An arginine on a helix of the target, a bacterial SpoVR family protein, stands at the center of this binding site, with more arginines around it and a hydrophobic patch alongside. The starting design, a 94-residue minibinder, faces the arginines with two helices bearing aspartates and reaches the patch with two strands.

Target sequence: MEAEIWLDVDEADPKDLAEIEKRFQAWYDAGAEARYDKPCFDYMAKLDKPYRYQVNFGQADLTRAIRELHARLYRYGVKVFVHFMH

Starting binder: LEELSEELKKEIRVIGKELYKRLSPLLDRMDEVRDDDKEFFKVIDEYDKIADEYDEKVEEARKRNGYGKGIKNLIMVLLVTFKGEPYVIQYVKN

The two are predicted to dock like this:
Amino acid sequence: MEAEIWLDVDEADPKDLAEIEKRFQAWYDAGAEARYDKPCFDYMAKLDKPYRYQVNFGQADLTRAIRELHARLYRYGVKVFVHFMH
Amino acid sequence: LEELSEELKKEIRVIGKELYKRLSPLLDRMDEVRDDDKEFFKVIDEYDKIADEYDEKVEEARKRNGYGKGIKNLIMVLLVTFKGEPYVIQYVKN
Repeated sequence: MEAEIWLDVDEADPKDLAEIEKRFQAWYDAGAEARYDKPCFDYMAKLDKPYRYQVNFGQADLTRAIRELHARLYRYGVKVFVHFMH
Repeated sequence: LEELSEELKKEIRVIGKELYKRLSPLLDRMDEVRDDDKEFFKVIDEYDKIADEYDEKVEEARKRNGYGKGIKNLIMVLLVTFKGEPYVIQYVKN
């Protein structure tokens, strides 16, 4: 399953913008590494606009993956938009 | 996308407020241990158990109000939070 993910940072503290990007990357990296012997994300690419990404979820559980993303970004005032592609 | 009725929206907000009260300590804990993968995943496993319980309540509410029939290409229904407010997101395949 492939999607575009948009992080809406309009209400975020400007001082947190680099950390938000770092937390998104950490989310992807954790899911791609199969740390619990589960094949997960297939790939991620940064799109032309900041805070927009294309993600192929591979074998990942979509509900768990998106919950994790929301949980990692919870405190930063970021809205997470996920648009599944086909 | 189908619009949810005002009655269902109100019911979902009650469910979501209860969920957030239970989840907020876990969200805080996940942030505290955000650089410790072992502890982070231990906390999110508990988070998942609680979230699944409330997703079942949301699905029951949708069925009572006749939702789920006629939604084509539905991938999942997810209860999420933003600034302490719960949302239900219906993801569909285009």

All structures here are computed, and every effect on binding is a judgment drawn from how a structure prediction model rated the interface, not a measurement. Each trial makes one change to the parent sequence, meaning the best binder so far, and is compared with it.

## Trial 1: R34I

Binder Arg34 sits in a loop against target Arg23, positive charge beside positive charge. What happens when R34I puts a hydrophobic side chain there?

Result: The change is predicted to boost binding and enters the parent sequence. Ile34 touches target Arg23 and Arg72, and the salt bridge to Arg23 passes from binder Asp35 to Asp31. Relief of charge repulsion is a likely reason.

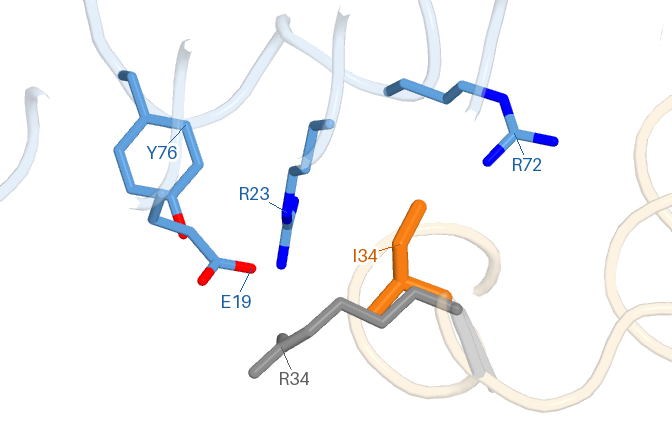
R34I, with the old side chain in gray, the new one in orange, and target Glu19, Arg23, Arg72 and Tyr76 in blue. Each close-up shows one of several predicted models, with close polar atoms joined by dashes; some don't hold up in repeat predictions, and the text doesn't count them.

## Trial 2: Y47W

Tyr47, on the binder's second helix, lies against target Arg67 and hydrogen-bonds to target His70. How does the larger ring of Y47W fare?

Result: It scores far below the parent sequence. Trp47 touches target Arg67 and Ala71, but the pose shifts, binder Tyr91 takes over the His70 bond, and binder Leu27 loses Ala71. The indole may be too bulky to sit as tyrosine does.

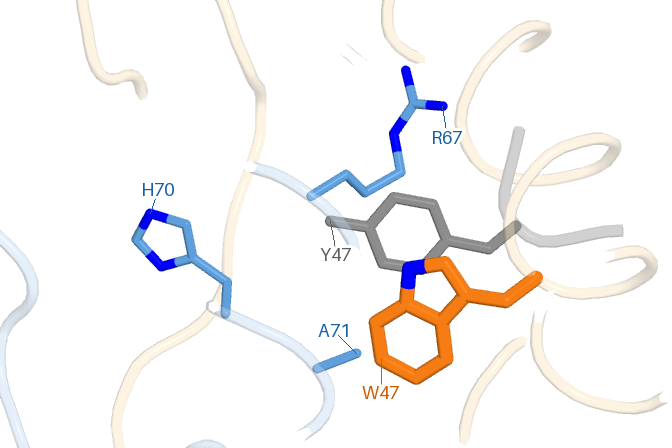
Y47W beside target Arg67, His70 and Ala71.

## Trial 3: D31G

On the binder's first helix, Asp31 forms salt bridges with target Arg23 and Arg75. What follows when D31G removes the side chain?

Result: A large predicted loss, and the binder can no longer be placed reliably. This parent sequence seems to depend on the carboxylate to hold it against those arginines.

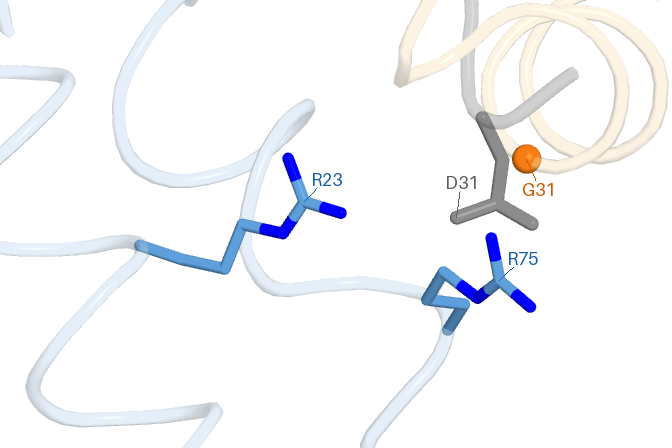
D31G with target Arg23 and Arg75.

## Trial 4: D31S

D31S replaces the same bridging aspartate with a small, neutral side chain that can hydrogen-bond. How does a hydroxyl compare with the charge?

Result: Serine is predicted to impair binding severely, leaving the arrangement of the complex uncertain. Since serine fares like glycine, the missing charge is a likelier cause in this setting than a more flexible backbone.

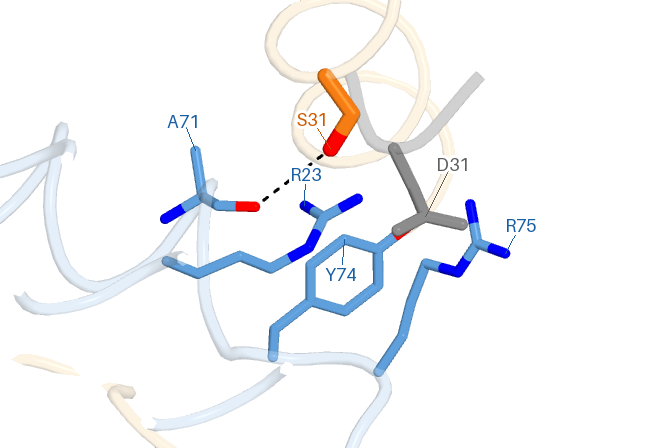
D31S among target Arg23, Ala71, Tyr74 and Arg75.

## Trial 5: L78R

Leu78, on the binder's first strand, rests against target Ile66. What does the long, charged side chain of L78R do here?

Result: It is predicted to destabilize the complex greatly, and no dependable binding geometry emerges. Burying a charge against a hydrophobic residue is probably costly, especially on a surface already rich in arginine.

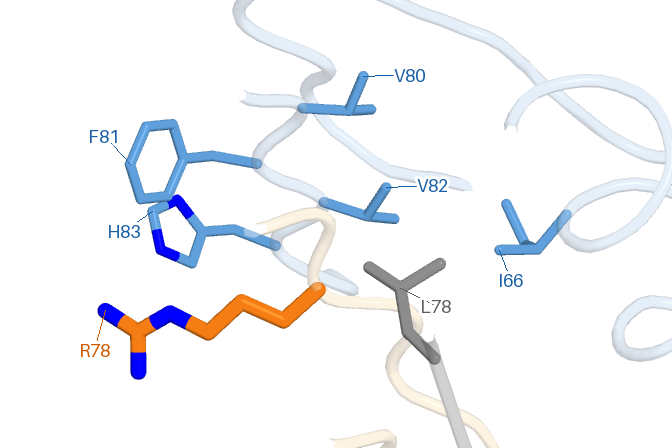
L78R laid onto the earlier design's pose, with target Ile66, Val80, Phe81, Val82 and His83.

## Trial 6: D48E

Asp48, on the binder's second helix, pairs with target Arg64 and Arg67. D48E keeps the charge and adds a methylene group, so does length matter?

Result: The change is predicted to diminish binding. Glu48 touches both arginines but keeps a salt bridge only with Arg67, while binder Ile34 loses target Arg72 and binder Phe41 loses target Glu68. The shorter aspartate probably positions its charge better.

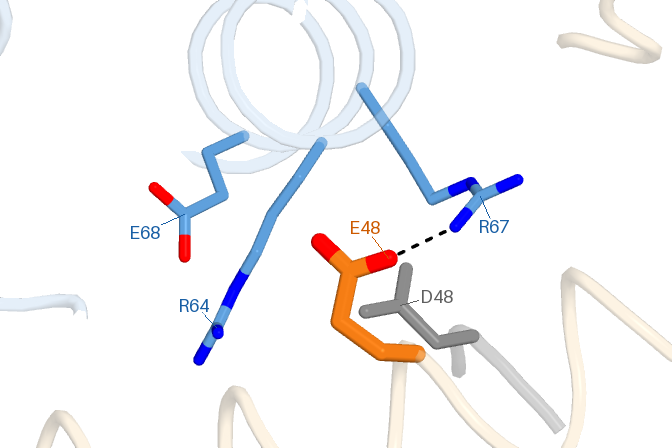
D48E with target Arg64, Arg67 and Glu68.

## Trial 7: L79Q

Leu79, on the binder's first strand, has no consistent contact with the target. What comes of making it polar with L79Q?

Result: A predicted loss. Gln79 finds no regular partner either, but the pose moves, bringing binder Asp28, Asp31 and Tyr87 to target Arg75, Tyr74 and His70, respectively. These contacts do not explain the loss; leucine may help support the binder's own fold.

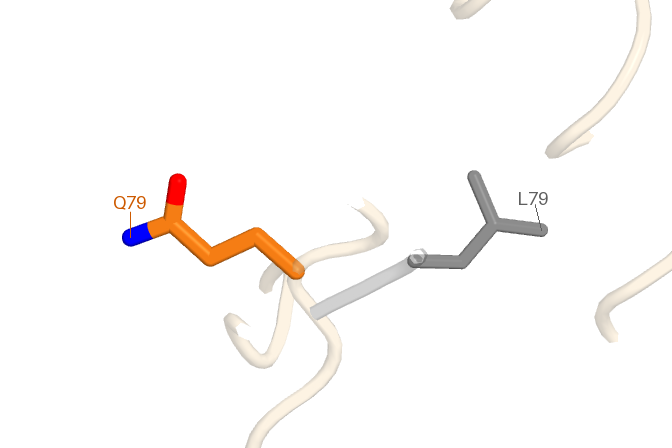
L79Q, with the old binder laid onto the new pose and no target residue near enough to draw.

## Trial 8: Y47Q

Binder Tyr47 offers its ring to target Arg67 and a hydrogen bond to target His70. What if Y47Q keeps a polar group but drops the ring?

Result: The variant scores far below the parent sequence, with no trustworthy placement on the target. Taken with tryptophan, this suggests that the position needs tyrosine's particular combination of shape and hydroxyl.

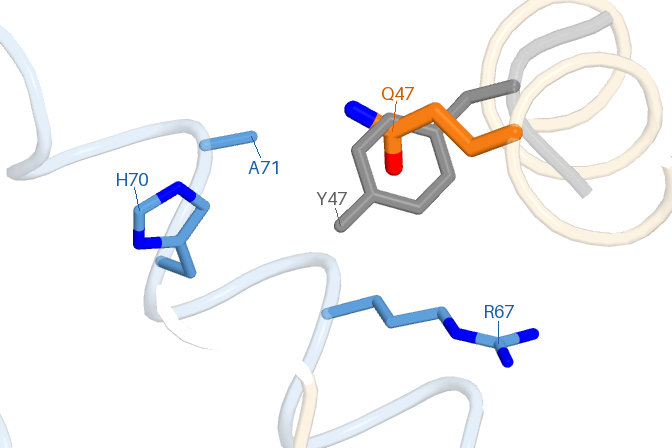
Y47Q beside target Arg67, His70 and Ala71.

## Trial 9: K83N

Binder Lys83, in a loop, pairs with target Glu11 in the starting design but has no lasting target contact in the parent sequence. Does K83N make a difference?

Result: It is predicted to impair binding. Asn83 also lacks a steady partner, so the contacts leave this outcome unexplained.

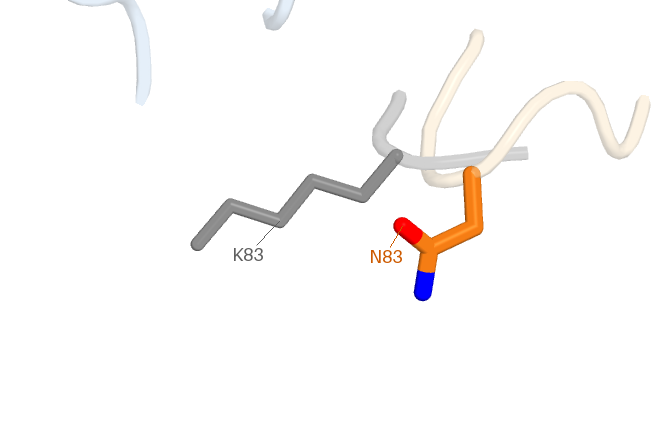
K83N, with the old binder laid onto the new pose and no target residue within drawing range.

## Trial 10: I44F

Ile44, on the binder's second helix, touches target Glu68. How does the interface respond when I44F trades a branched side chain for an aromatic one?

Result: The change is predicted to stabilize the complex, and the parent sequence becomes R34I/I44F. In a shifted pose, Phe44 lies along target Arg64, Arg67 and Glu68, binder Phe40 reaches Glu68, and binder Asp48 adds a backbone hydrogen bond with Arg67. The gain may owe as much to removing isoleucine, whose branching near the backbone constrains a helix, as to adding the ring.

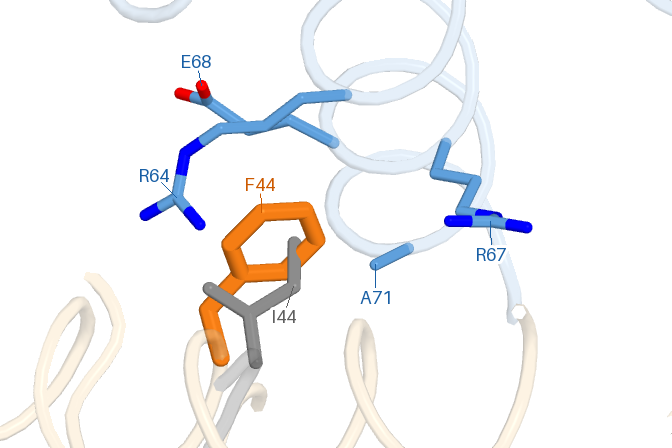
I44F with target Arg64, Arg67, Glu68 and Ala71.

## Trial 11: F41Y

Binder Phe41, a helical turn away, contacts target Ala30 and Glu68. What is the effect of adding a hydroxyl through F41Y?

Result: Predicted binding is about the same, so Phe41 stays. Tyr41 hydrogen-bonds to target Glu68 and Arg72 but leaves Ala30. The new bonds may only repay the cost of taking these polar groups away from water.

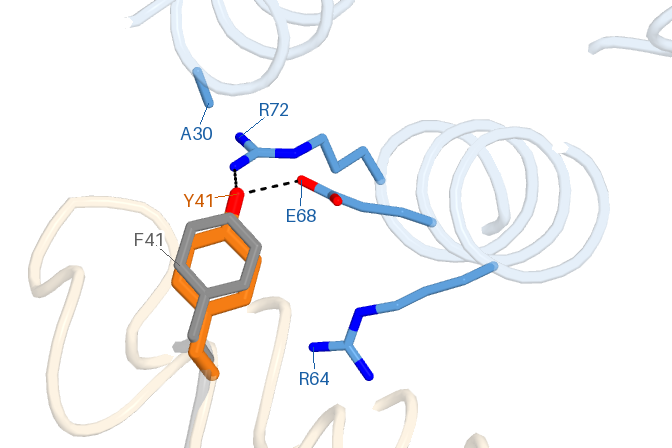
F41Y among target Ala30, Arg64, Glu68 and Arg72.

## Trial 12: F44A

Binder Phe44 spans target Arg64, Arg67 and Glu68. What happens when F44A cuts it back to a methyl group?

Result: The variant scores about level with the parent sequence, which keeps Phe44. Ala44 only grazes target Arg35 and Glu68, and some packing elsewhere disappears, but binder Phe41, Asp45 and Asp48 all engage Arg35. That rearrangement may compensate, and alanine also suits a helix well. The ring itself appears dispensable.

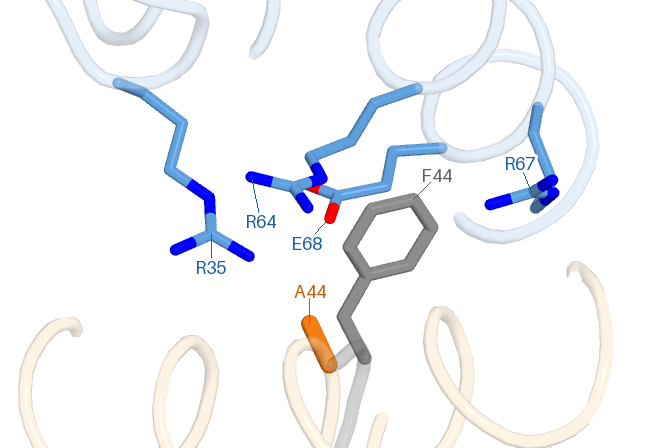
F44A with target Arg35, Arg64, Arg67 and Glu68.

## Trial 13: D52E

Asp52, farther along the binder's second helix, forms a salt bridge with target Arg67. How does the longer acid of D52E compare?

Result: There is no clear predicted change, and Asp52 remains. Glu52 merely brushes Arg67, and binder Asp48 loses its backbone hydrogen bond to that residue. Neighboring binder aspartates may satisfy the arginine well enough.

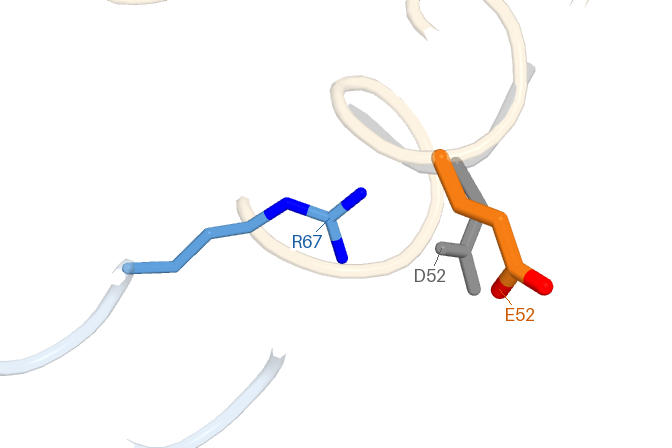
D52E beside target Arg67.

## Trial 14: F41H

Binder Phe41 still leans on target Ala30 and Glu68. What does the smaller, polar ring of F41H bring?

Result: Predicted binding holds roughly steady, and the change is not kept. His41 touches and hydrogen-bonds to Glu68, while binder Lys83 meets target Glu11. Every ring tried here reaches Glu68, which may be all this position needs.

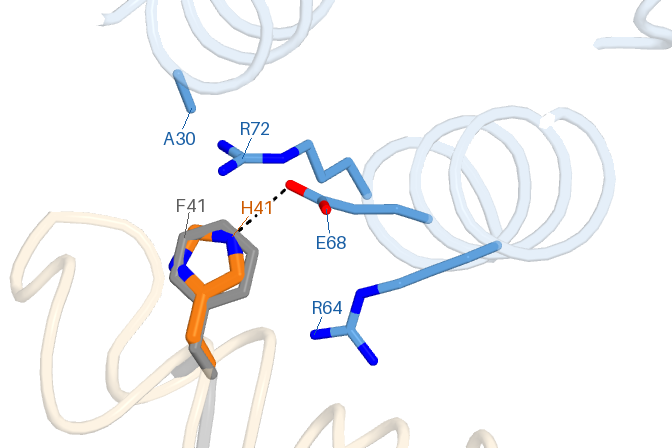
F41H among target Ala30, Arg64, Glu68 and Arg72.

## Trial 15: F82R

Phe82, in the loop between the binder's strands, contacts target Glu11, Gly77, Val78 and Lys79. What follows when F82R swaps the ring for a positive charge?

Result: A predicted gain, making the parent sequence R34I/I44F/F82R. The pose shifts, and Arg82 lies against target Tyr74 and Arg75, hydrogen-bonding to the latter's backbone. Binder Val77 reaches target Thr63, and binder Leu79 and Val80 engage target His70, though binder Tyr20 lets go of Tyr74. The backbone bond and the reseated strand probably outweigh any repulsion from nearby arginines.

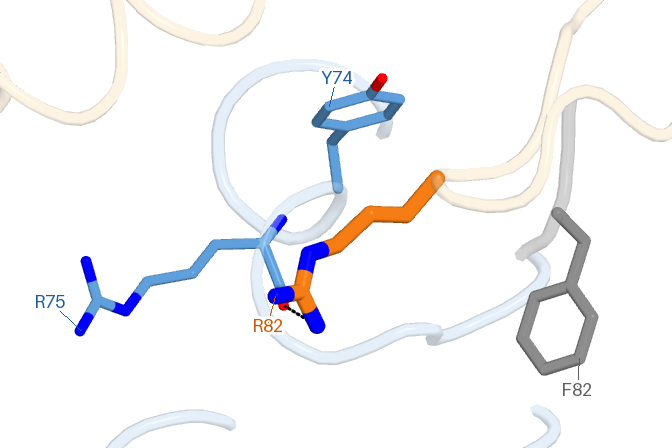
F82R, with the old binder laid onto the new pose, beside target Tyr74 and Arg75.

## Trial 16: D31S

Binder Asp31 still bridges target Arg23 and Arg75. How does D31S fare now that the binder carries Phe44 and Arg82?

Result: This time it scores about even with the parent sequence, and it is not adopted. Ser31 touches Arg75 and makes a backbone hydrogen bond to it. Binder Ile34 gains a backbone bond to target Arg72, and binder Asp35 picks up Arg23. The intervening changes seem to make the charge at position 31 less critical, though neither can be credited alone.

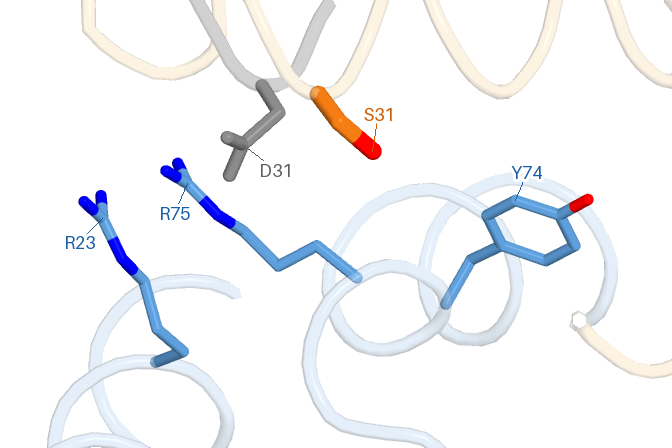
D31S with target Arg23, Tyr74 and Arg75.

## Trial 17: D31G

What if D31G strips this parent sequence of the whole side chain that pairs with target Arg23 and Arg75?

Result: Predicted binding is essentially unchanged, and Asp31 is retained. Gly31 bonds to Arg75 through its backbone, while binder Asp35 and Asp37 form salt bridges with target Arg23 and Arg72, respectively. Some packing is lost elsewhere, but these nearby acids plausibly cover for the missing one.

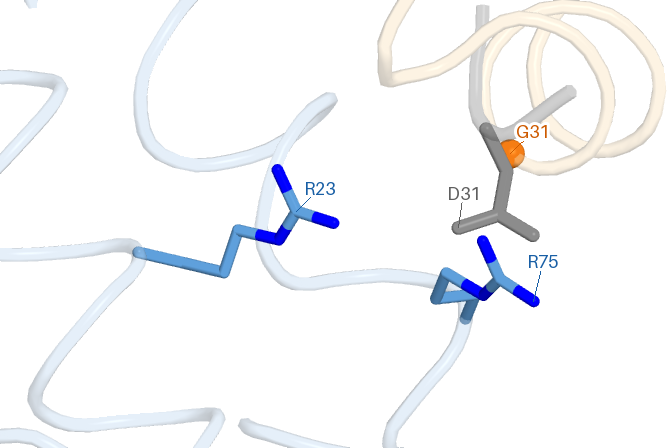
D31G beside target Arg23 and Arg75.

## Trial 18: P86A

Pro86, on the binder's second strand, makes no persistent contact with the target. Does freeing its backbone with P86A alter anything?

Result: The change is predicted to be neutral and is left out. Ala86 also stays clear of the target, suggesting that proline's rigidity matters little to the interface.

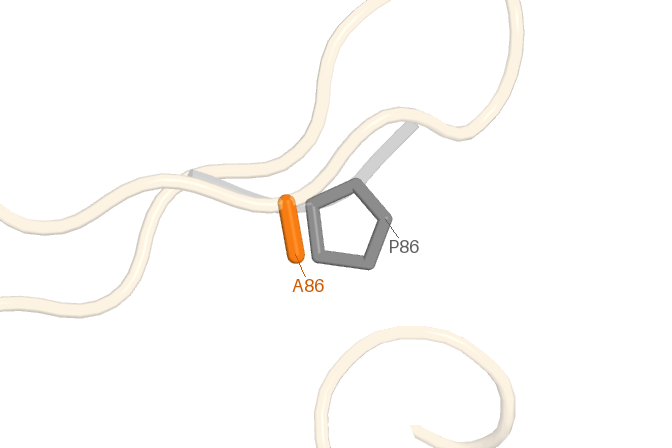
P86A, with no target residue close enough to draw.

## What this target wants

The best design overall is R34I/I44F/F82R, a large predicted gain over the start, and its interface is modelled with confidence.

Final binder: LEELSEELKKEIRVIGKELYKRLSPLLDRMDEVIDDDKEFFKVFDEYDKIADEYDEKVEEARKRNGYGKGIKNLIMVLLVTRKGEPYVIQYVKN

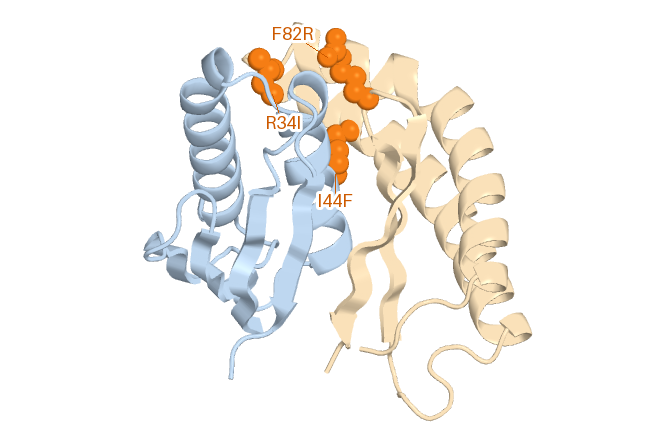
The whole final complex, with the target in pale blue, the binder in pale orange, and the side chains changed by R34I/I44F/F82R as orange spheres.

The predictions favor a binder that meets the target's arginines with both acids and nonpolar surface. Binder Asp48, Asp52 and Asp55 surround target Arg67, and binder Asp45 joins Asp48 at target Arg64. Position 48 prefers the short acid, whereas 52 accepts either length. Position 47 favors tyrosine, 44 does well with phenylalanine or alanine, and 41 tolerates several rings.

Near target Arg23 and Arg75, the predictions favor isoleucine at binder position 34 and an arginine at 82 that reaches the target's backbone. Aspartate is the safest choice at 31, becoming replaceable only in the later parent sequence. On the binder's strands, Leu79 meets target His70, while Tyr87, Ile89 and Tyr91 cover the hydrophobic patch around target Ile66, Phe81 and Phe84.

The binder changes to avoid, each judged in an earlier parent sequence, are tryptophan or glutamine at 47, glutamate at 48 and arginine at 78, along with keeping arginine at 34. Glutamine at 79 and asparagine at 83 also bring predicted losses, a reminder that a residue without a steady target contact is not always free to change.